The target is ribonuclease VapC from Hyphomicrobiales.

Target sequence: MTVVDASVAIKWFVEEPNSDAAREVLLTGGFLSAPMHVMAEVARGLLRRRRAGDLSSEDAKTVLARLPAMVALAPMQDPAPLAFDIADRAHVTIYDAFYVALADRQDDVLITADRRLCEGIAATPWEGRIQHLLERASPRGSIQDK

Starting minibinder sequence: MSEGRYKLLLKDENGKVRVILFYNKETKELTAMDLDGSPDFKPLISEEDVPEEFQELVEKFRKEVEQ

A model of the two together, with the target as the first chain:
């Protein structure tokens, strides 16, 4: 399953730059997964947008209650040792490393809108496990390089 | 398809996706995303709140994914 993070998931609901590209992941992709802490990160992002006046508290709570219907939540314990190795060797947070670790364990990729995360994984053994939302492989009739 | 999860895109006559249905066979919960919501927010809604023009498709989808 393709892995997504909170930077992509929030764009599905709250209109912001590249929301069309984020929703394309829902329309053209297979089934999606994320580590369980995505719930906390989406909640943090929605709370920030709520405080800015961009959505109601009721809408935010409905998204949080129903997001597991859209994204399969993976337990954290299995990817945790690999997530530690990634964060130890790459310039990324431990929280972000879990997304990359899950993608690696599933033999798939993380799609993210976070350029800093992509840059932190570049030039590491895991660079093939991450794609920026605007640079993800599209069906152009060619095989992906990695 | 994967682990009893099902997704269906509901399109208008021009092929524009208006609603995405999500079903989890384990929880038996159907939820929908309304892509034709407000310009600023695309809500998750319950199956009874899906636009009436799609309700027959919602019923058909549920029957297919349950059996």

All structures are computed, and every statement about binding comes from a predicted interface, not a measurement.

## Variant 1

With the binder swaps p.Lys7Tyr and p.Leu35Phe, predicted binding is much weaker than for the starting design. Lys7, on the binder's first strand, hydrogen-bonds to the backbone of target Leu26, Gly29 and Gly30 and rests against Phe31. Tyrosine trades all this for contact with target Leu27, while binder Phe35, in a loop, meets target Arg23. The binder shifts, and its Arg5 loses most of its contacts. Losing lysine's hydrogen bonds is a likely cause, though the swaps are not tested separately.

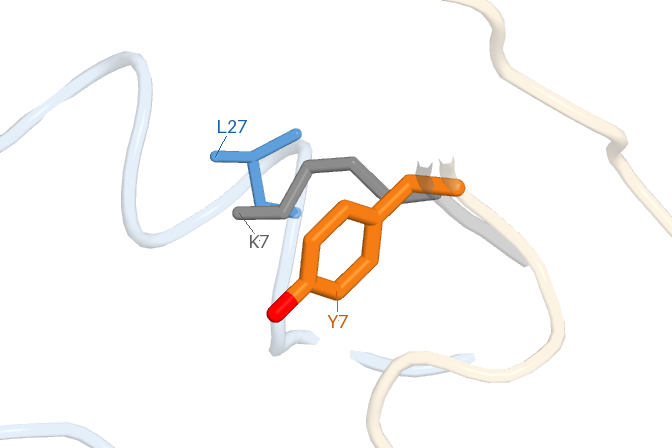
Binder swap p.Lys7Tyr near target Leu27, with the old binder overlaid on the new pose (old side chain gray, new orange, target blue). The close-ups each come from a single predicted structure, whose polar contacts are dashed; only those that persist from model to model count as bonds in the text.

## Variant 2

The p.Leu9Ile variant is predicted to bind more weakly than the starting design. Both side chains reach target Leu27 from the first strand, so the contacts do not explain the loss.

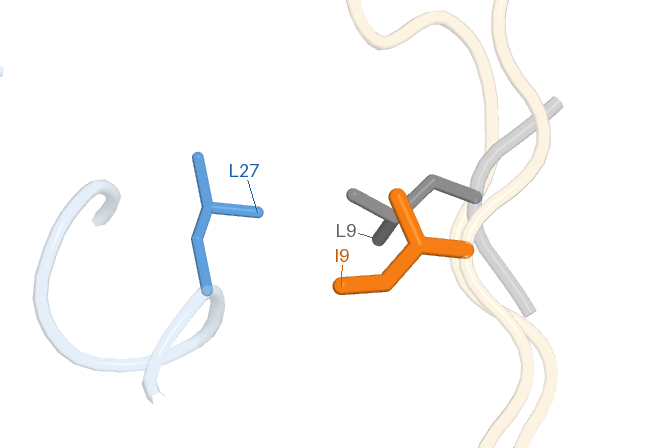
Swap p.Leu9Ile beside target Leu27.

## Variant 3

Predicted binding is much weaker with p.Arg5Ala. From the first strand, arginine lies against target Phe31 and Ala72 and hydrogen-bonds to the backbone of Pro68 and Ala69. Alanine only grazes Phe31, suggesting that this position needs arginine's reach and hydrogen-bond donors.

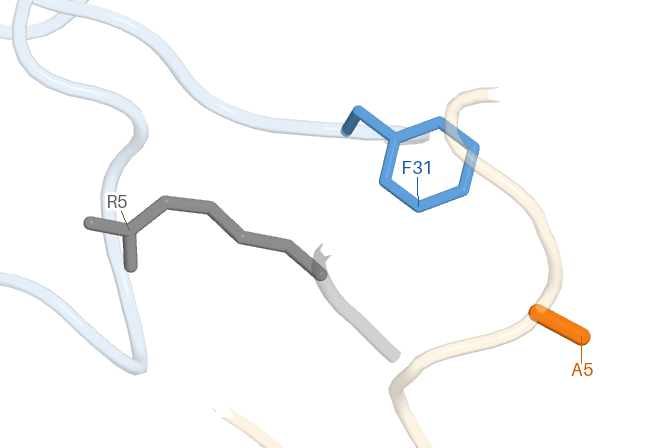
Swap p.Arg5Ala near target Phe31, with the old binder overlaid on the new pose.

## Variant 4

Together, p.Leu35Met and p.Lys42Phe leave predicted binding about the same. Both sit in binder loops. Met35 meets target Leu27, while position 42 exchanges a main-chain hydrogen bond with target Phe13 for packing against Asp59, Thr62 and Val63. Binder Phe41 loses contact with target Phe13 and Val14, so gains and losses may cancel. The starting design remains the best design so far.

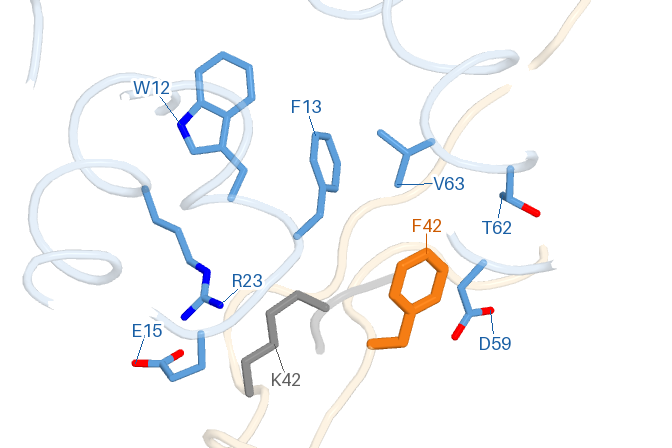
Swap p.Lys42Phe among target residues including Phe13, Asp59, Thr62 and Val63.

## Variant 5

The variant combining p.Met33Tyr and p.Lys42Ile is predicted to bind more tightly, and both swaps are carried forward. On the binder's third strand, Met33 touches target Trp12 and Phe13. Tyrosine keeps these contacts, extends to target Arg23, Leu26 and Met70, and hydrogen-bonds to the Trp12 backbone. A broad ring with a polar tip plausibly suits this largely hydrophobic patch.

Binder Ile42 meets target Asp59 and Thr62, at the cost of the main-chain bond and binder Phe41 contacts also lost in variant 4. That resemblance hints that tyrosine contributes, but neither swap is isolated.

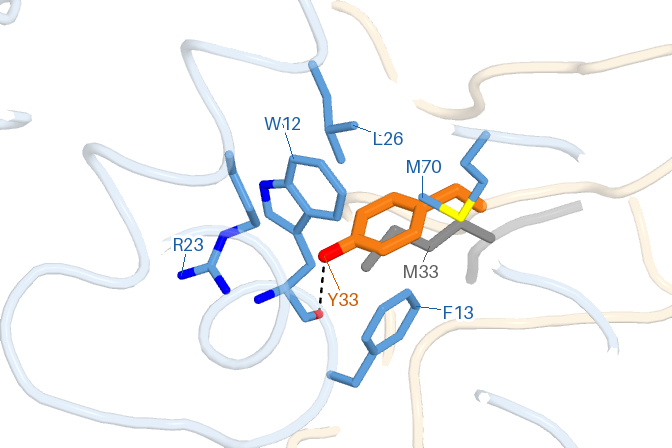
Swap p.Met33Tyr with target Trp12, Phe13, Arg23, Leu26 and Met70.

## Variant 6

Adding p.Leu35Asp and p.Leu44Arg to the best design so far makes predicted binding much weaker, and the binder can no longer be placed reliably. Before these loop swaps, Leu35 touches target Arg23, and Leu44 nestles among target Phe13, Thr62, Val63 and Arg66. Both swaps put charge in place of hydrocarbon, and the new arginine may also be repelled by Arg66. Either could be responsible.

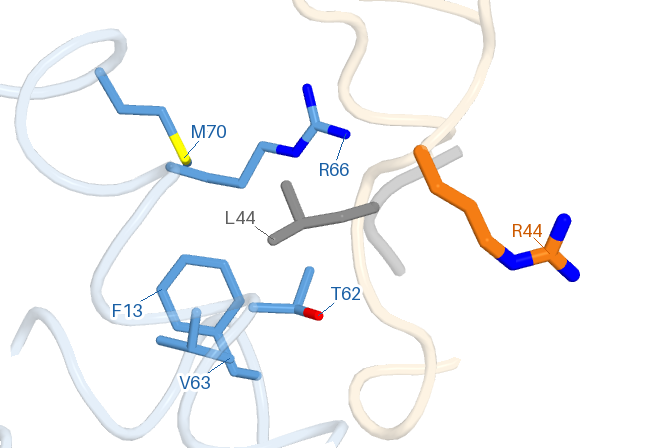
Swap p.Leu44Arg with target Phe13, Thr62, Val63, Arg66 and Met70.

## Variant 7

With p.Arg5Asp and p.Tyr33Ser, the binder is predicted to bind much more weakly, and its placement is uncertain. Aspartate cannot donate arginine's hydrogen bonds to the backbone of target Pro68 and Ala69, and serine is probably too small to cover the patch around target Trp12 and Phe13. Removing binder Arg5 is already costly in variant 3, so serine's share is unknown.

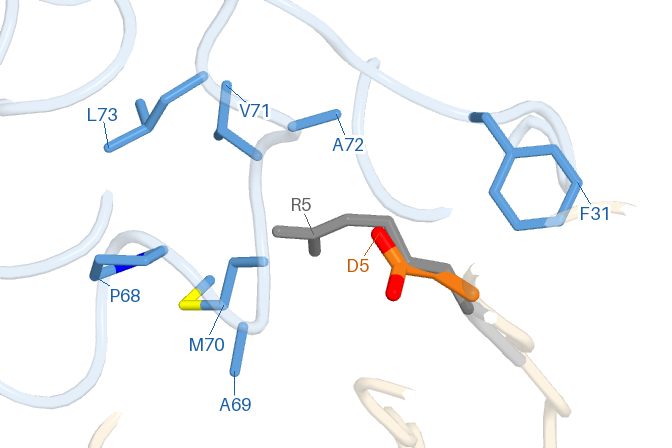
Swap p.Arg5Asp near target Phe31 and the stretch from Pro68 to Leu73.

## Variant 8

The pair p.Ile20Trp and p.Glu29Gln gives much weaker predicted binding. On the second strand, tryptophan contacts target Leu26 and Leu27 as isoleucine does, but binder Arg5 and Lys7 lose some hydrogen bonds to the target backbone, perhaps because the bulky ring disturbs the fit. On the third strand, neutral glutamine gives up a salt bridge to target Arg66. The two effects cannot be separated here.

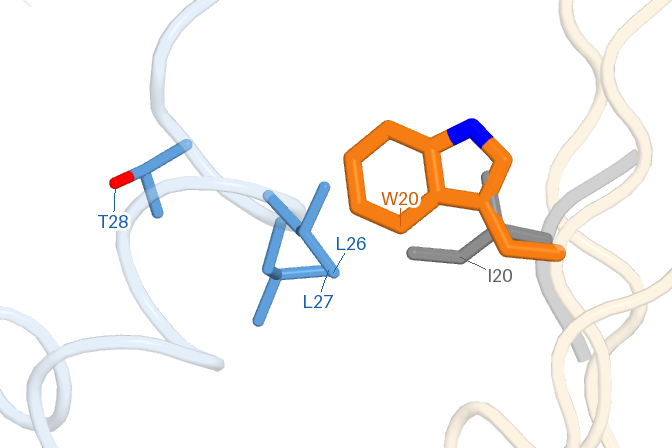
Swap p.Ile20Trp beside target Leu26, Leu27 and Thr28.

## Variant 9

The p.Phe22Thr variant is predicted to bind much more weakly, with no dependable bound arrangement. Phenylalanine on the second strand lies against target Ala69 and Met70. Small, polar threonine presumably cannot cover this hydrophobic helical surface.

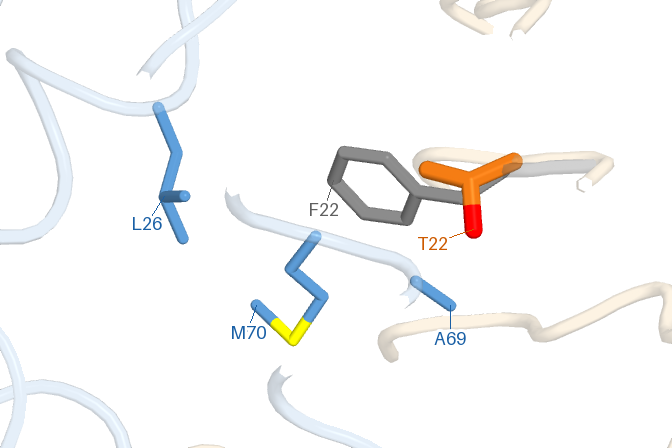
Swap p.Phe22Thr overlaid on the earlier design's pose, with target Leu26, Ala69 and Met70.

## Variant 10

Predicted binding is stronger with p.Asn24Leu, making this the best design so far. Asparagine at this second-strand position has no consistent partner, whereas leucine settles against target Ala69. The nonpolar side chain probably extends the hydrophobic contact made by nearby binder Phe22.

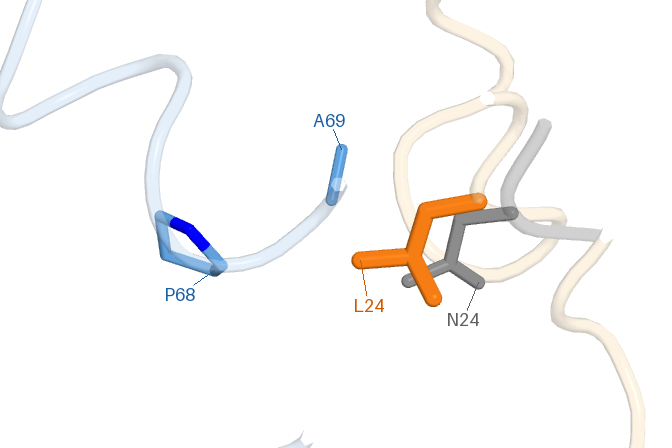
Swap p.Asn24Leu beside target Pro68 and Ala69.

## Variant 11

The swap p.Ser2His leaves predicted binding essentially unchanged and is not kept. Either residue touches target Phe31 from the binder's N-terminal loop, and the larger ring finds no additional partner.

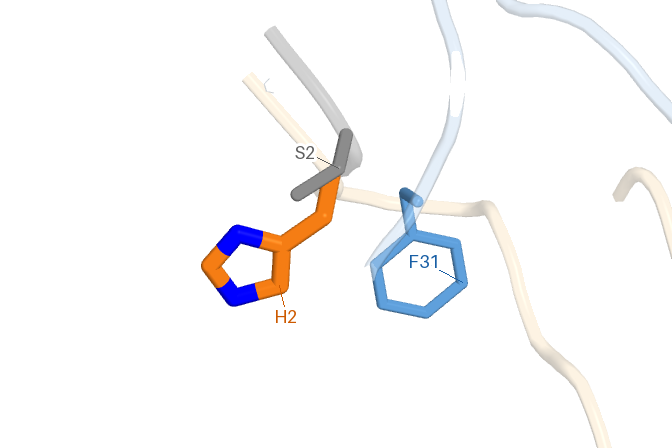
Swap p.Ser2His beside target Phe31.

## Variant 12

With p.Glu29Thr and p.Pro39Lys, predicted binding stays about level, and neither swap is kept. Threonine gives up the salt bridge to target Arg66, while lysine, replacing a loop proline with no consistent contact, forms one with target Glu15. One charge pair may offset the other, or both may matter little.

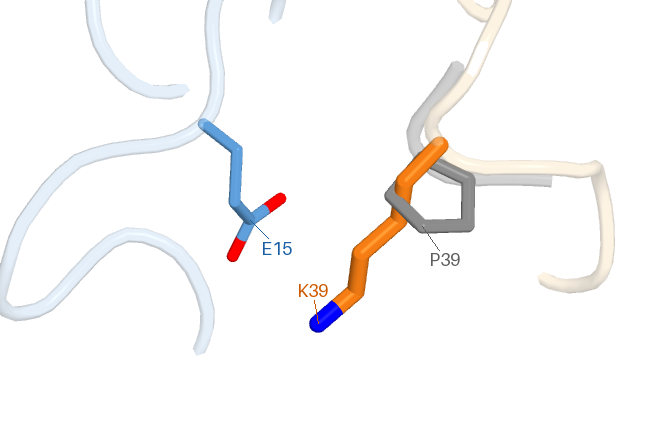
Swap p.Pro39Lys beside target Glu15.

## Variant 13

The binder carrying p.Lys7Phe is predicted to bind much more weakly and has no trustworthy position on the target. In the best design so far, lysine hydrogen-bonds to the backbone of target Leu26, Thr28 and Gly30, which a phenyl ring cannot do. Together with variant 1, this suggests that the backbone at the end of this target helix favors a flexible, positively charged donor over an aromatic ring.

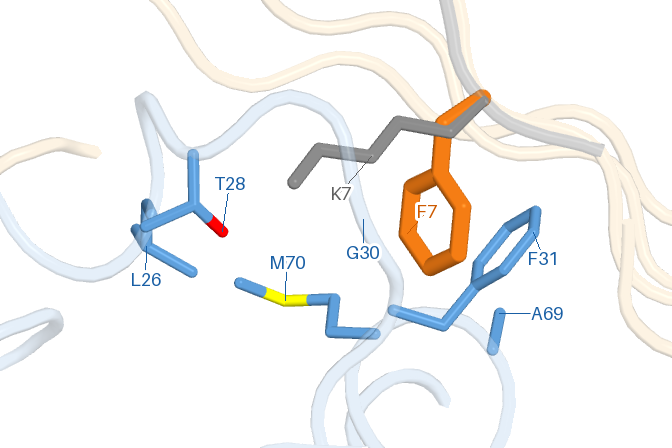
Swap p.Lys7Phe overlaid on the earlier design's pose, with target residues including Leu26, Thr28, Gly30 and Phe31.

## Variant 14

Predicted binding is about the same after p.Tyr6Ser, which is not kept. Although it lies between binder Arg5 and Lys7, either residue only brushes target Phe31. Side chains alternate faces along a strand, which may explain this tolerance.

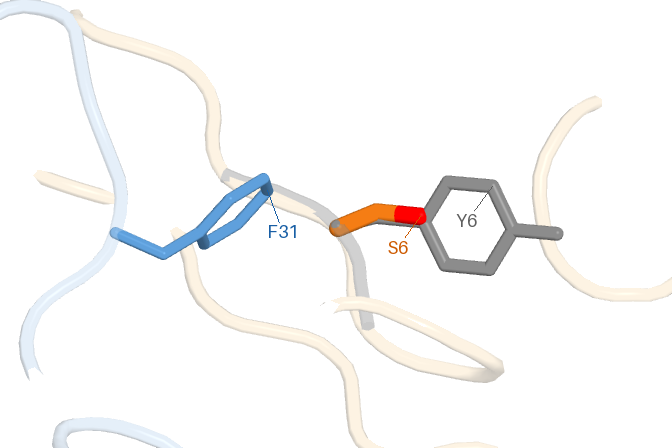
Swap p.Tyr6Ser near target Phe31.

## Variant 15

The swap p.Leu44Tyr makes predicted binding much weaker. Tyrosine retains leucine's contacts with target Phe13, Thr62, Val63 and Arg66 and adds Met70, while binder Arg5 loses its hydrogen bond to target Ala69. The contacts do not clearly explain so large a loss. The site may poorly accommodate a larger, more polar residue, which would also fit variant 6.

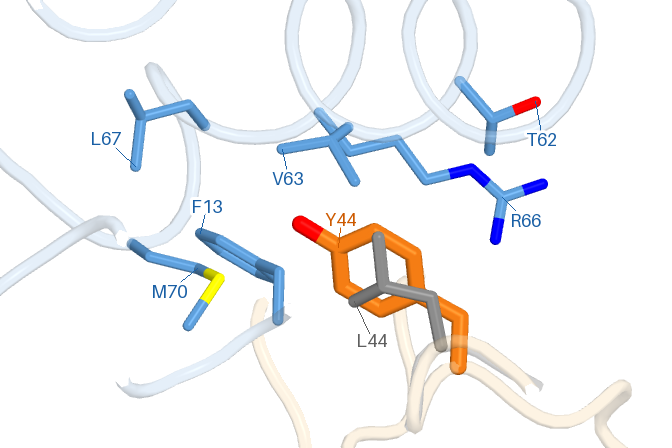
Swap p.Leu44Tyr among target residues including Phe13, Val63, Arg66 and Met70.

## Variant 16

The p.Leu24Ile variant is predicted to bind about as tightly as the best design so far, so leucine stays. Both isomers meet target Ala69, suggesting that nonpolar contact matters more here than the position of the branch.

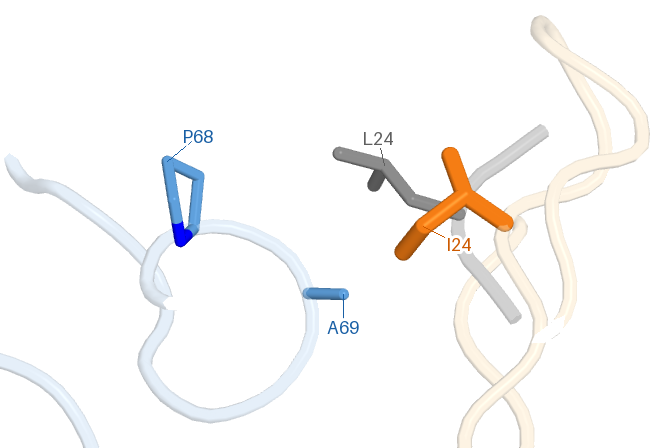
Swap p.Leu24Ile beside target Pro68 and Ala69.

## Variant 17

Predicted binding hardly changes with p.Glu29Asp, and glutamate is retained. Aspartate preserves the salt bridge to target Arg66, so either acid appears long enough.

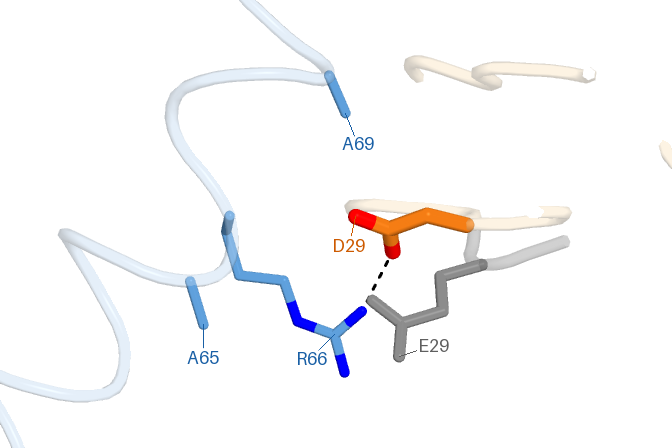
Swap p.Glu29Asp with target Ala65, Arg66 and Ala69.

## Final design and target preferences

The best design overall is variant 10, carrying p.Asn24Leu, p.Met33Tyr and p.Lys42Ile. It is predicted to bind much more tightly than the starting design, and its interface is modelled with confidence.

Final sequence: MSEGRYKLLLKDENGKVRVILFYLKETKELTAYDLDGSPDFIPLISEEDVPEEFQELVEKFRKEVEQ

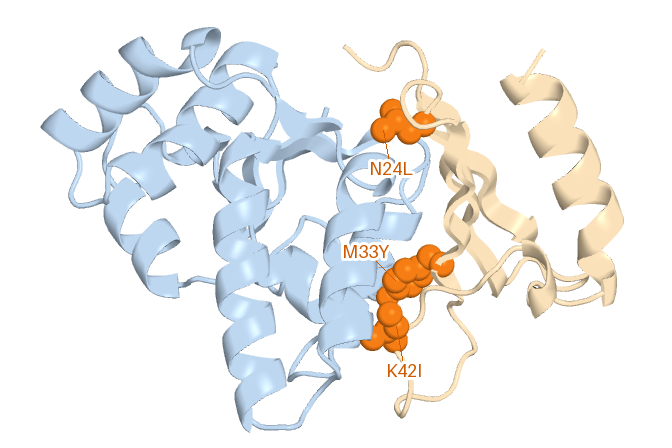
The whole final complex, with the target pale blue, the binder pale orange and side chains that differ from the start as orange spheres.

The predictions favor long, positively charged donors at binder positions 5 and 7: arginine for the backbone of target Pro68 and Ala69, and lysine for that of Leu26, Thr28 and Gly30. They also favor well-fitted hydrophobic packing, with binder Phe22 and a leucine or isoleucine at 24 over target Ala69, and leucine at 44 between target Phe13 and Val63. Binder Tyr33 and Ile42 are favored as a pair, and leucine is preferred to isoleucine at 9.

Binder positions 2 and 6 tolerate the swaps tried, and 29 accepts either acid. The predictions disfavor shortening position 5 or 22 and placing an aromatic ring at 7 or tyrosine at 44. On the less certain evidence of paired swaps, they also argue against added bulk at 20 and charge at 35 and 44.